User: The target is a cupredoxin family copper-binding protein from Rhodobacterales: MTTRRAFLAQSALGAAALAGLPRAAFAAGHQVTIQDFAFSPADLTVAAGDTVTFTNNDGAPHTATADGGAFDSGRMTRGMMSAITFETPGTYPYHCDFHPNMTGTITVT
The starting antibody Fv is: VH: QVQLVQSGAEVKKPGESVKVSCKASGYTSSDYDMHWVRQAPGQGLEWMGWIFVDEGYPQYNEKFKGRVTITADKSTSTAYMELSSLRSEDTAVYYCARGMHYLGYWGQGTTVTVSS VL: DIQMTQSPSSLSASVGDRVTITCKASQNIRYWLAWYQQKPGKAPKLLISSASRLQSGVPSRFSGSGSGTDFTLTISSLQPEDFATYFCQQYFDPPFTFGQGTKVEIK

Computed backbone of the complex, before any changes:
Amino acid sequence: MTTRRAFLAQSALGAAALAGLPRAAFAAGHQVTIQDFAFSPADLTVAAGDTVTFTNNDGAPHTATADGGAFDSGRMTRGMMSAITFETPGTYPYHCDFHPNMTGTITVT
Amino acid sequence: QVQLVQSGAEVKKPGESVKVSCKASGYTSSDYDMHWVRQAPGQGLEWMGWIFVDEGYPQYNEKFKGRVTITADKSTSTAYMELSSLRSEDTAVYYCARGMHYLGYWGQGTTVTVSS
Amino acid sequence: DIQMTQSPSSLSASVGDRVTITCKASQNIRYWLAWYQQKPGKAPKLLISSASRLQSGVPSRFSGSGSGTDFTLTISSLQPEDFATYFCQQYFDPPFTFGQGTKVEIK
Repeated sequence: MTTRRAFLAQSALGAAALAGLPRAAFAAGHQVTIQDFAFSPADLTVAAGDTVTFTNNDGAPHTATADGGAFDSGRMTRGMMSAITFETPGTYPYHCDFHPNMTGTITVT
Repeated sequence: QVQLVQSGAEVKKPGESVKVSCKASGYTSSDYDMHWVRQAPGQGLEWMGWIFVDEGYPQYNEKFKGRVTITADKSTSTAYMELSSLRSEDTAVYYCARGMHYLGYWGQGTTVTVSS
Repeated sequence: DIQMTQSPSSLSASVGDRVTITCKASQNIRYWLAWYQQKPGKAPKLLISSASRLQSGVPSRFSGSGSGTDFTLTISSLQPEDFATYFCQQYFDPPFTFGQGTKVEIK
């Protein structure tokens, strides 16, 4: 069984140095799990510079796509993760592009 | 340009099954998502389900769950819809359509007639 | 399931008339709505996505508006080739349901 190219990581738009910022081996990241067609937690508050990792536990594909275009995880199949770094304070409502009724909000302080 | 070509018309009896094919051509790849929509004579459009082709994962309108099976063969760029336990109310034109969520490309339709 | 109700079911109008068709969703679907045109014996053709985004190759006399639950398709100056049935479809929450259609007849 051959899968298409997996998404390993994705940085949010917003001026982070995209080329190879080292990840600290012990840095705690925020997690959003996609399961049963829902983001968990649906509402998440993070600090500027923090990374949120989205993990798809569903068999269906999903995306985490900002309503205003600030970020897009792309297509995540089962087990895929997408890491997005948030540099700019603000409120970022988002949805799954395949299932627009699946929604969440990232608040960056 | 994407083209969707469906299999030909079918005449069936109640209780039988029908399998309609939809071959994508033009600029196509194995990662397209395919919808199935039907239209009874003189009636509106009814969404039956779709398949996420890369994952092989279908989702169905619950109205048809248990009777409809949607599959895809990536090597031939062909999607299939099979409807079992046919009734006269299943007489309709069956369309395949392509799009992430709104349907930009449509097949020509396959007429399925169920008569006793 | 989200129900989509179109009004009117049918209408007759003259060439050059302004035609308005409405579509009401049973719950808030924001802007996740499309409009289609279907001529007899043909597959539907996408006219408008995202409530108001006109598709490439569709004449500019077609426009869409609305958000939430109430949506409108407008044909600013009806042409003879606009004789068809028009459908809205929500794509917010599966099943992606259609309105029942509005048949536009030219007088």
Where does the antibody sit?

Reply: It covers a patch made mostly of target loops: F37, G59 to P61, D67, R75, T77 and D97 to N101, plus H95 on a strand. Numbering runs sequentially along each chain, antibody chains included. All structures and effects on binding here are computed from a model's judgment of the interface, not measured.

User: What does light-chain F92L do?

Reply: Predicted binding is reduced, so the starting design remains the running best. In CDR-L3, F92 rests against target P100 and N101 and forms a backbone-to-backbone hydrogen bond with N101. Leucine keeps all of this, so the contacts alone don't explain the loss. A flat ring may fit the proline better.

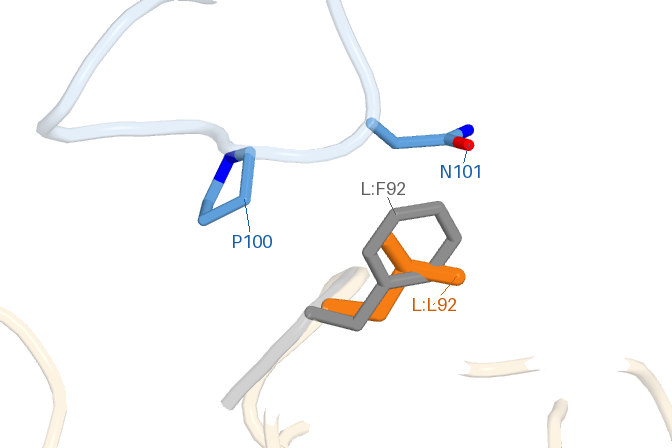
Light-chain F92L beside target P100 and N101, with the old side chain gray, the new one orange and target residues blue. Throughout, dashed lines are the polar contacts of just the one model drawn; the description keeps to bonds found in a majority of the models.

User: What about heavy-chain W50Q with V53Y?

Reply: Predicted binding is essentially unchanged, and the pair is not kept. Both lie in CDR-H2. Glutamine gives up tryptophan's contact with target F98, while tyrosine, like valine, only grazes target R75. Elsewhere, heavy-chain S30 gains a backbone hydrogen bond to R75 and heavy-chain F52 loses target H99, so gains and losses may cancel.

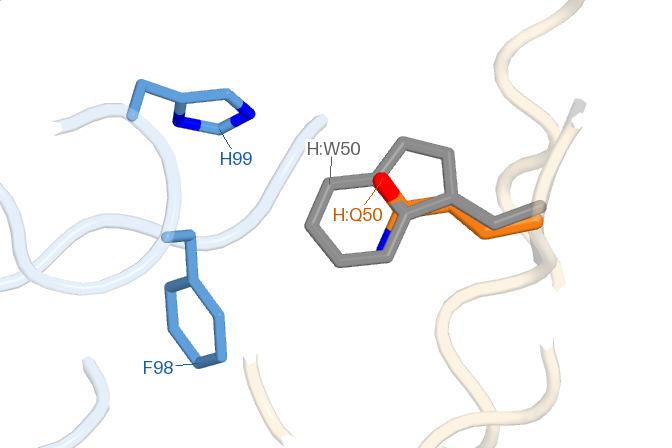
Heavy-chain W50Q with target F98 and H99.

User: And light-chain W32V?

Reply: This variant is predicted to bind far worse. The CDR-L1 tryptophan spans target H95 and P100, whereas valine reaches only P100. A broad ring seems necessary to cover both.

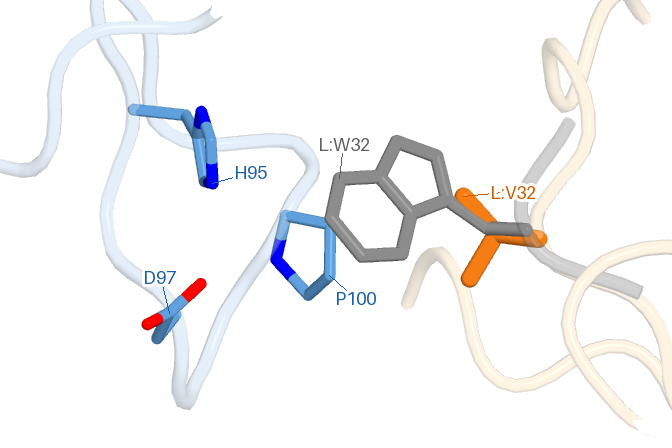
Light-chain W32V with target H95, D97 and P100.

User: How does heavy-chain F52L fare?

Reply: Predicted binding is sharply reduced. In CDR-H2, F52 nestles among target P61, F98 and H99, and with leucine the model cannot place the antibody reliably. Leucine is hydrophobic too, which suggests that this cluster of rings calls for the size and flat face of phenylalanine.

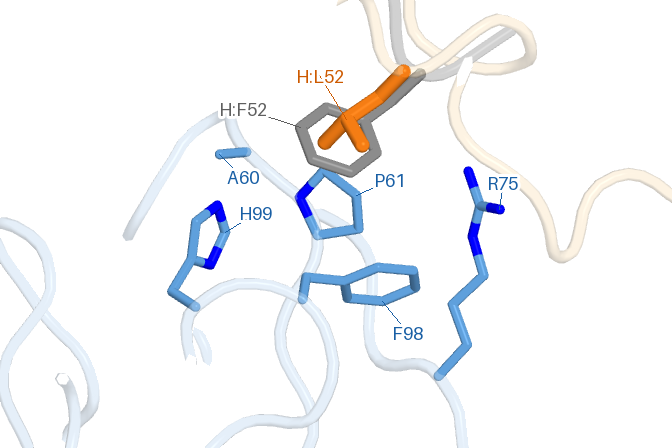
Heavy-chain F52L among target A60, P61, R75, F98 and H99.

User: What happens with heavy-chain Y57V?

Reply: It is predicted to bind much worse. This CDR-H2 tyrosine lies across target G59 and A60, and valine retains only G59. Such small residues leave the backbone exposed, a surface that a ring probably covers better than a short, branched side chain.

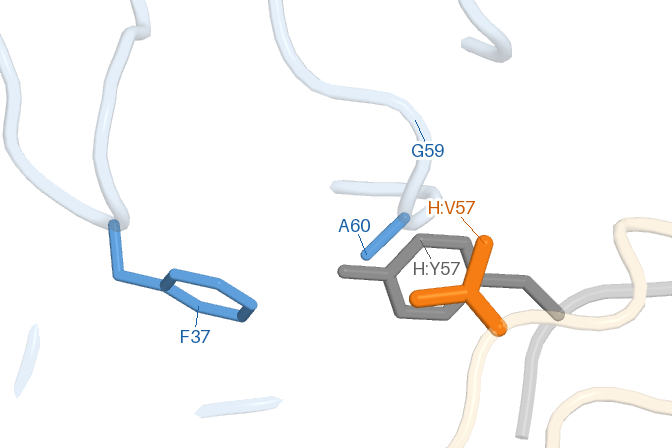
Heavy-chain Y57V with target F37, G59 and A60.

User: What does light-chain R30P change?

Reply: Predicted binding stays about the same, and R30 is retained. Proline removes the salt bridge from CDR-L1 to target D67 and makes no lasting contact of its own. The bridge apparently adds little, as is common for charge pairs exposed to water.

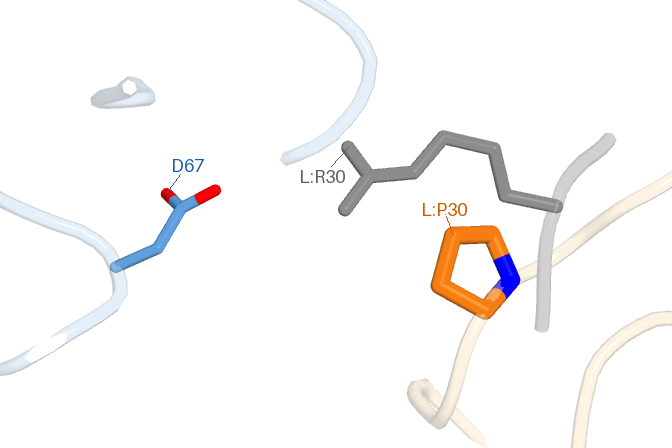
Light-chain R30P with target D67.

User: And heavy-chain D33P together with light-chain D93F?

Reply: The pair is predicted to bind worse. In CDR-H1, D33 forms a salt bridge with target R75, while proline merely brushes target F98. In CDR-L3, phenylalanine still touches target N101 but lacks the aspartate's hydrogen bond to it. Heavy-chain D31 comes against R75, and heavy-chain F52 loses target H99. The lost polar pairings are plausible causes, but neither substitution can be blamed individually.

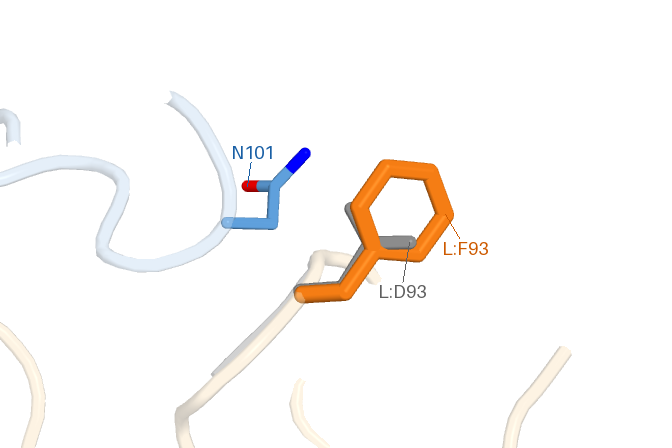
Light-chain D93F with target N101.

User: What about light-chain F92H?

Reply: Predicted binding is greatly reduced. Where phenylalanine lies against target P100 and N101, histidine leaves the complex without a dependable modelled arrangement. Taken with F92L, this suggests the position wants a ring that is also nonpolar.

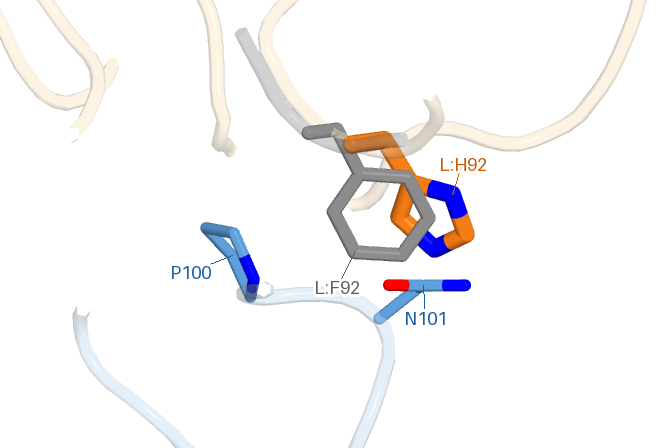
Light-chain F92H with target P100 and N101.

User: How does heavy-chain Y57D do?

Reply: It is predicted to bind far worse. The ring over target G59 and A60 is gone, and the model settles on no convincing placement. Aspartate is short, like valine, and probably adds the cost of a charge with no partner on this surface.

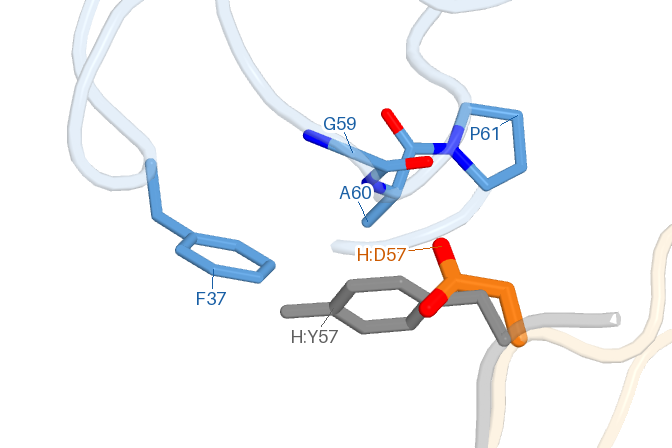
Heavy-chain Y57D, laid onto the earlier design's pose, with target F37, G59, A60 and P61.

User: What if heavy-chain D54G and Y57F come with light-chain Y91R?

Reply: Predicted binding is about level, so none is carried forward. In CDR-H2, glycine drops a faint contact with target R75, while F57 keeps target G59 and A60 and adds F37. In CDR-L3, arginine trades a glancing touch on target P100 for a hydrogen bond to the F98 backbone, and heavy-chain M100 loses F98. The ring at 57 may matter more than its hydroxyl, though the other substitutions could mask a cost.

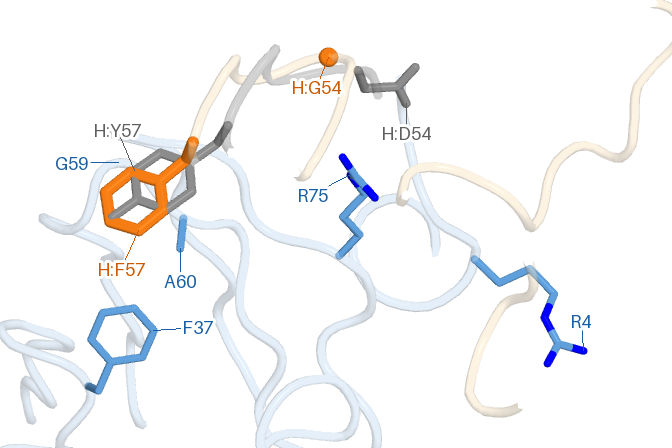
Heavy-chain Y57F and D54G with target R4, F37, G59, A60 and R75.

User: And heavy-chain W50F alone?

Reply: This step leaves predicted binding effectively unchanged and is not adopted. The smaller ring no longer holds against target F98. As W50Q hinted, the tryptophan's contact appears dispensable.

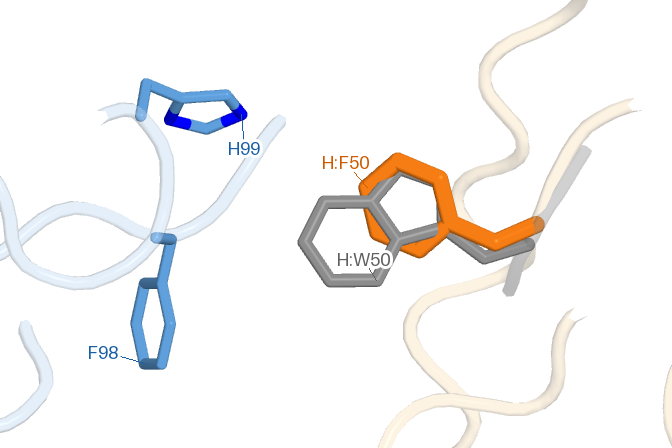
Heavy-chain W50F with target F98 and H99.

User: What about heavy-chain Y57F with light-chain W32Y?

Reply: Predicted binding is reduced. F57 still covers target G59 and A60, but Y32 holds only target P100 and lets go of H95. That echoes W32V and makes position 32 the likelier cause, although this step does not isolate it.

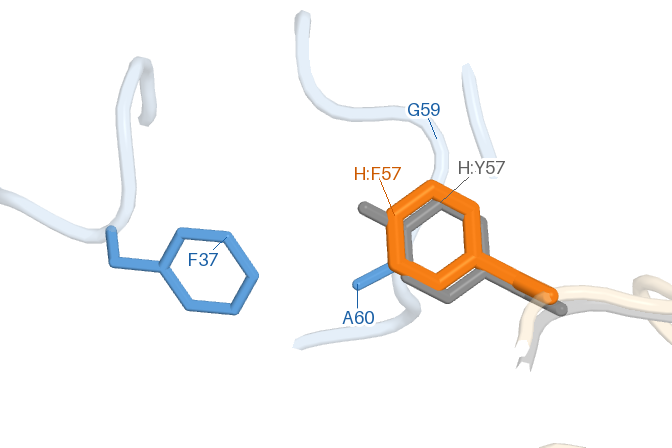
Heavy-chain Y57F with target F37, G59 and A60.

User: What does light-chain P94N do?

Reply: Predicted binding is improved, and this variant becomes the running best. The CDR-L3 proline only skims target H99 and N101, and asparagine has no persistent contact, so the contacts don't account for the gain. Releasing proline's backbone constraint might help the loop settle.

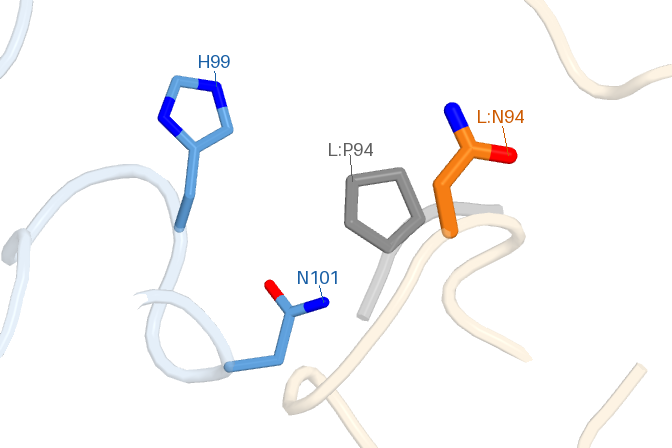
Light-chain P94N with target H99 and N101.

User: And heavy-chain V53K on that background?

Reply: It is predicted to bind worse than the running best and is dropped. Valine makes no regular target contact in this design, while lysine comes just within reach of target R75. Repulsion between like charges could be responsible, which would fit the neutral tyrosine being tolerated alongside W50Q.

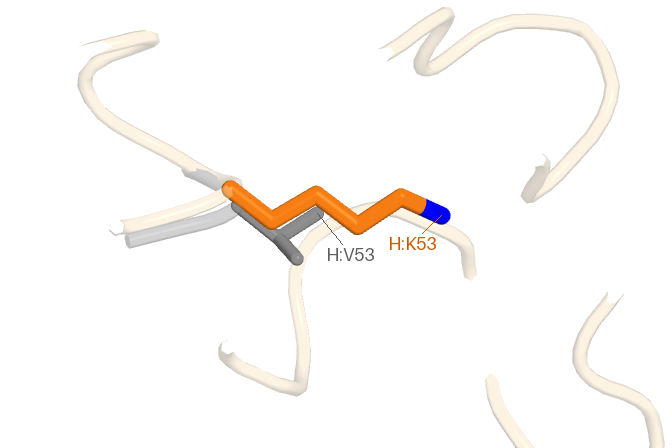
Heavy-chain V53K, with no target residue close enough to be drawn.

User: How about heavy-chain H101F?

Reply: Predicted binding is steeply reduced. In the running best, this CDR-H3 histidine hydrogen-bonds to the backbone of target D97 and leans on P100. Phenylalanine loses both interactions and lies against D97 and F98 instead, while heavy-chain M100 loses D97. A bulky nonpolar ring may disturb how the loop seats.

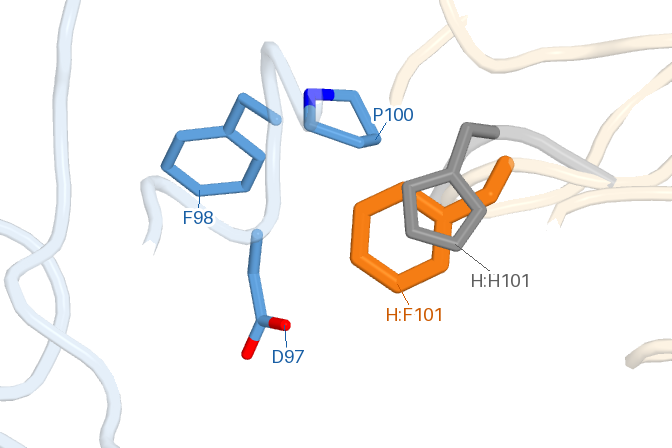
Heavy-chain H101F with target D97, F98 and P100.

User: What about heavy-chain D54E and H101T with light-chain D93Q?

Reply: Together they are predicted to bind better, and all three join P94N in the running best. E54, like the aspartate, only grazes target R75. T101 gives up the D97 hydrogen bond and P100 contact to sit against target F98. Q93 stays against target N101 without its hydrogen bond. No single substitution can take the credit, and the contacts offer no clear reason. Neither hydrogen bond appears essential, so bulk is the likelier problem with H101F.

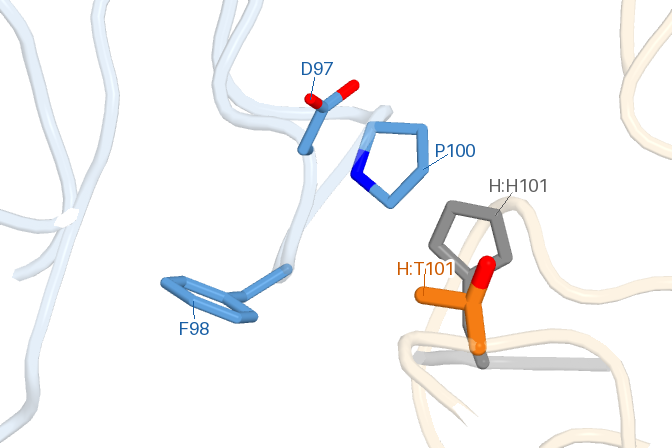
Heavy-chain H101T with target D97, F98 and P100.

User: And heavy-chain D31V with W50I?

Reply: Predicted binding is improved, making this the running best. In CDR-H1, valine abandons a marginal contact with target R75, and isoleucine at 50 gives up target F98. Neither new side chain engages the target consistently, but heavy-chain E54 now meets target T77. The benefit may come indirectly through loop positioning, and it cannot be split between the two.

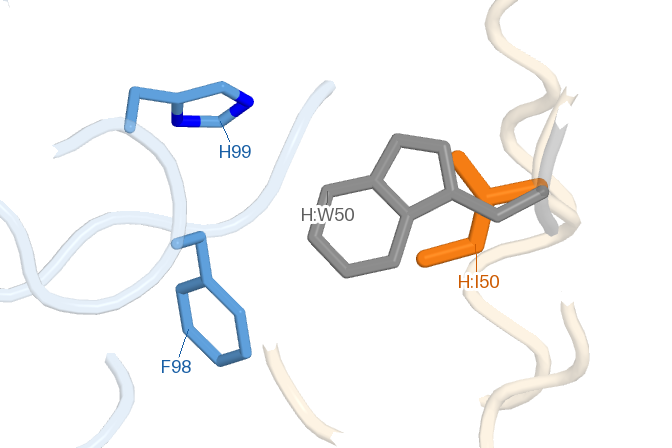
Heavy-chain W50I with target F98 and H99.

User: Which design is best overall?

Reply: The one carrying heavy-chain D31V, W50I, D54E and H101T with light-chain D93Q and P94N. It is predicted to bind far better than the start, with a confidently modelled interface. Its sequence is: VH: QVQLVQSGAEVKKPGESVKVSCKASGYTSSVYDMHWVRQAPGQGLEWMGIIFVEEGYPQYNEKFKGRVTITADKSTSTAYMELSSLRSEDTAVYYCARGMTYLGYWGQGTTVTVSS VL: DIQMTQSPSSLSASVGDRVTITCKASQNIRYWLAWYQQKPGKAPKLLISSASRLQSGVPSRFSGSGSGTDFTLTISSLQPEDFATYFCQQYFQNPFTFGQGTKVEIK

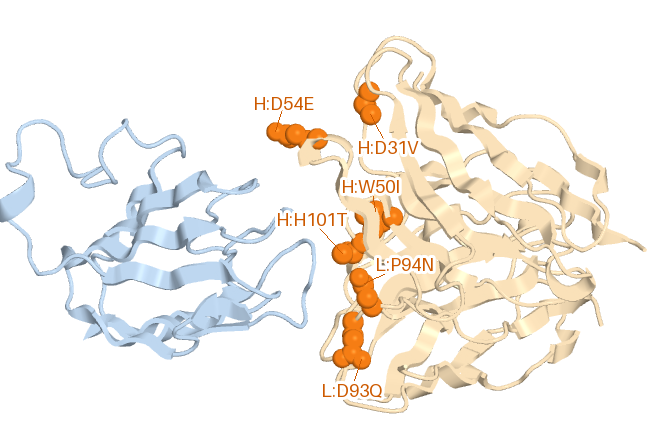
The whole final complex, with the target pale blue, the binder pale orange and side chains that differ from the start as orange spheres.

User: What does this target want from a binder?

Reply: Above all, the predictions favor well-fitted aromatic rings. Heavy-chain F52 sits among target P61, F98 and H99, and heavy-chain Y57 covers F37, G59 and A60. Light-chain W32 spans target H95 and P100, and light-chain F92 meets P100 and N101. Phenylalanine may serve at heavy-chain 57, but short or non-aromatic replacements at these anchors are disfavored, as is histidine at light-chain 92.

Around target R75, the favored design offers acidic side chains: heavy-chain D33, E54 and E55 all form salt bridges there, though none is tested alone. Lysine at nearby heavy-chain 53 is best avoided.

Near target D97 to P100, heavy-chain M100 supplies contact, and the predictions accept a compact threonine at heavy-chain 101 while disfavoring phenylalanine. They also favor asparagine over proline at light-chain 94. The tryptophan at heavy-chain 50 and the salt bridge from light-chain R30 appear optional, leaving room to vary those positions while the aromatic anchors stay in place.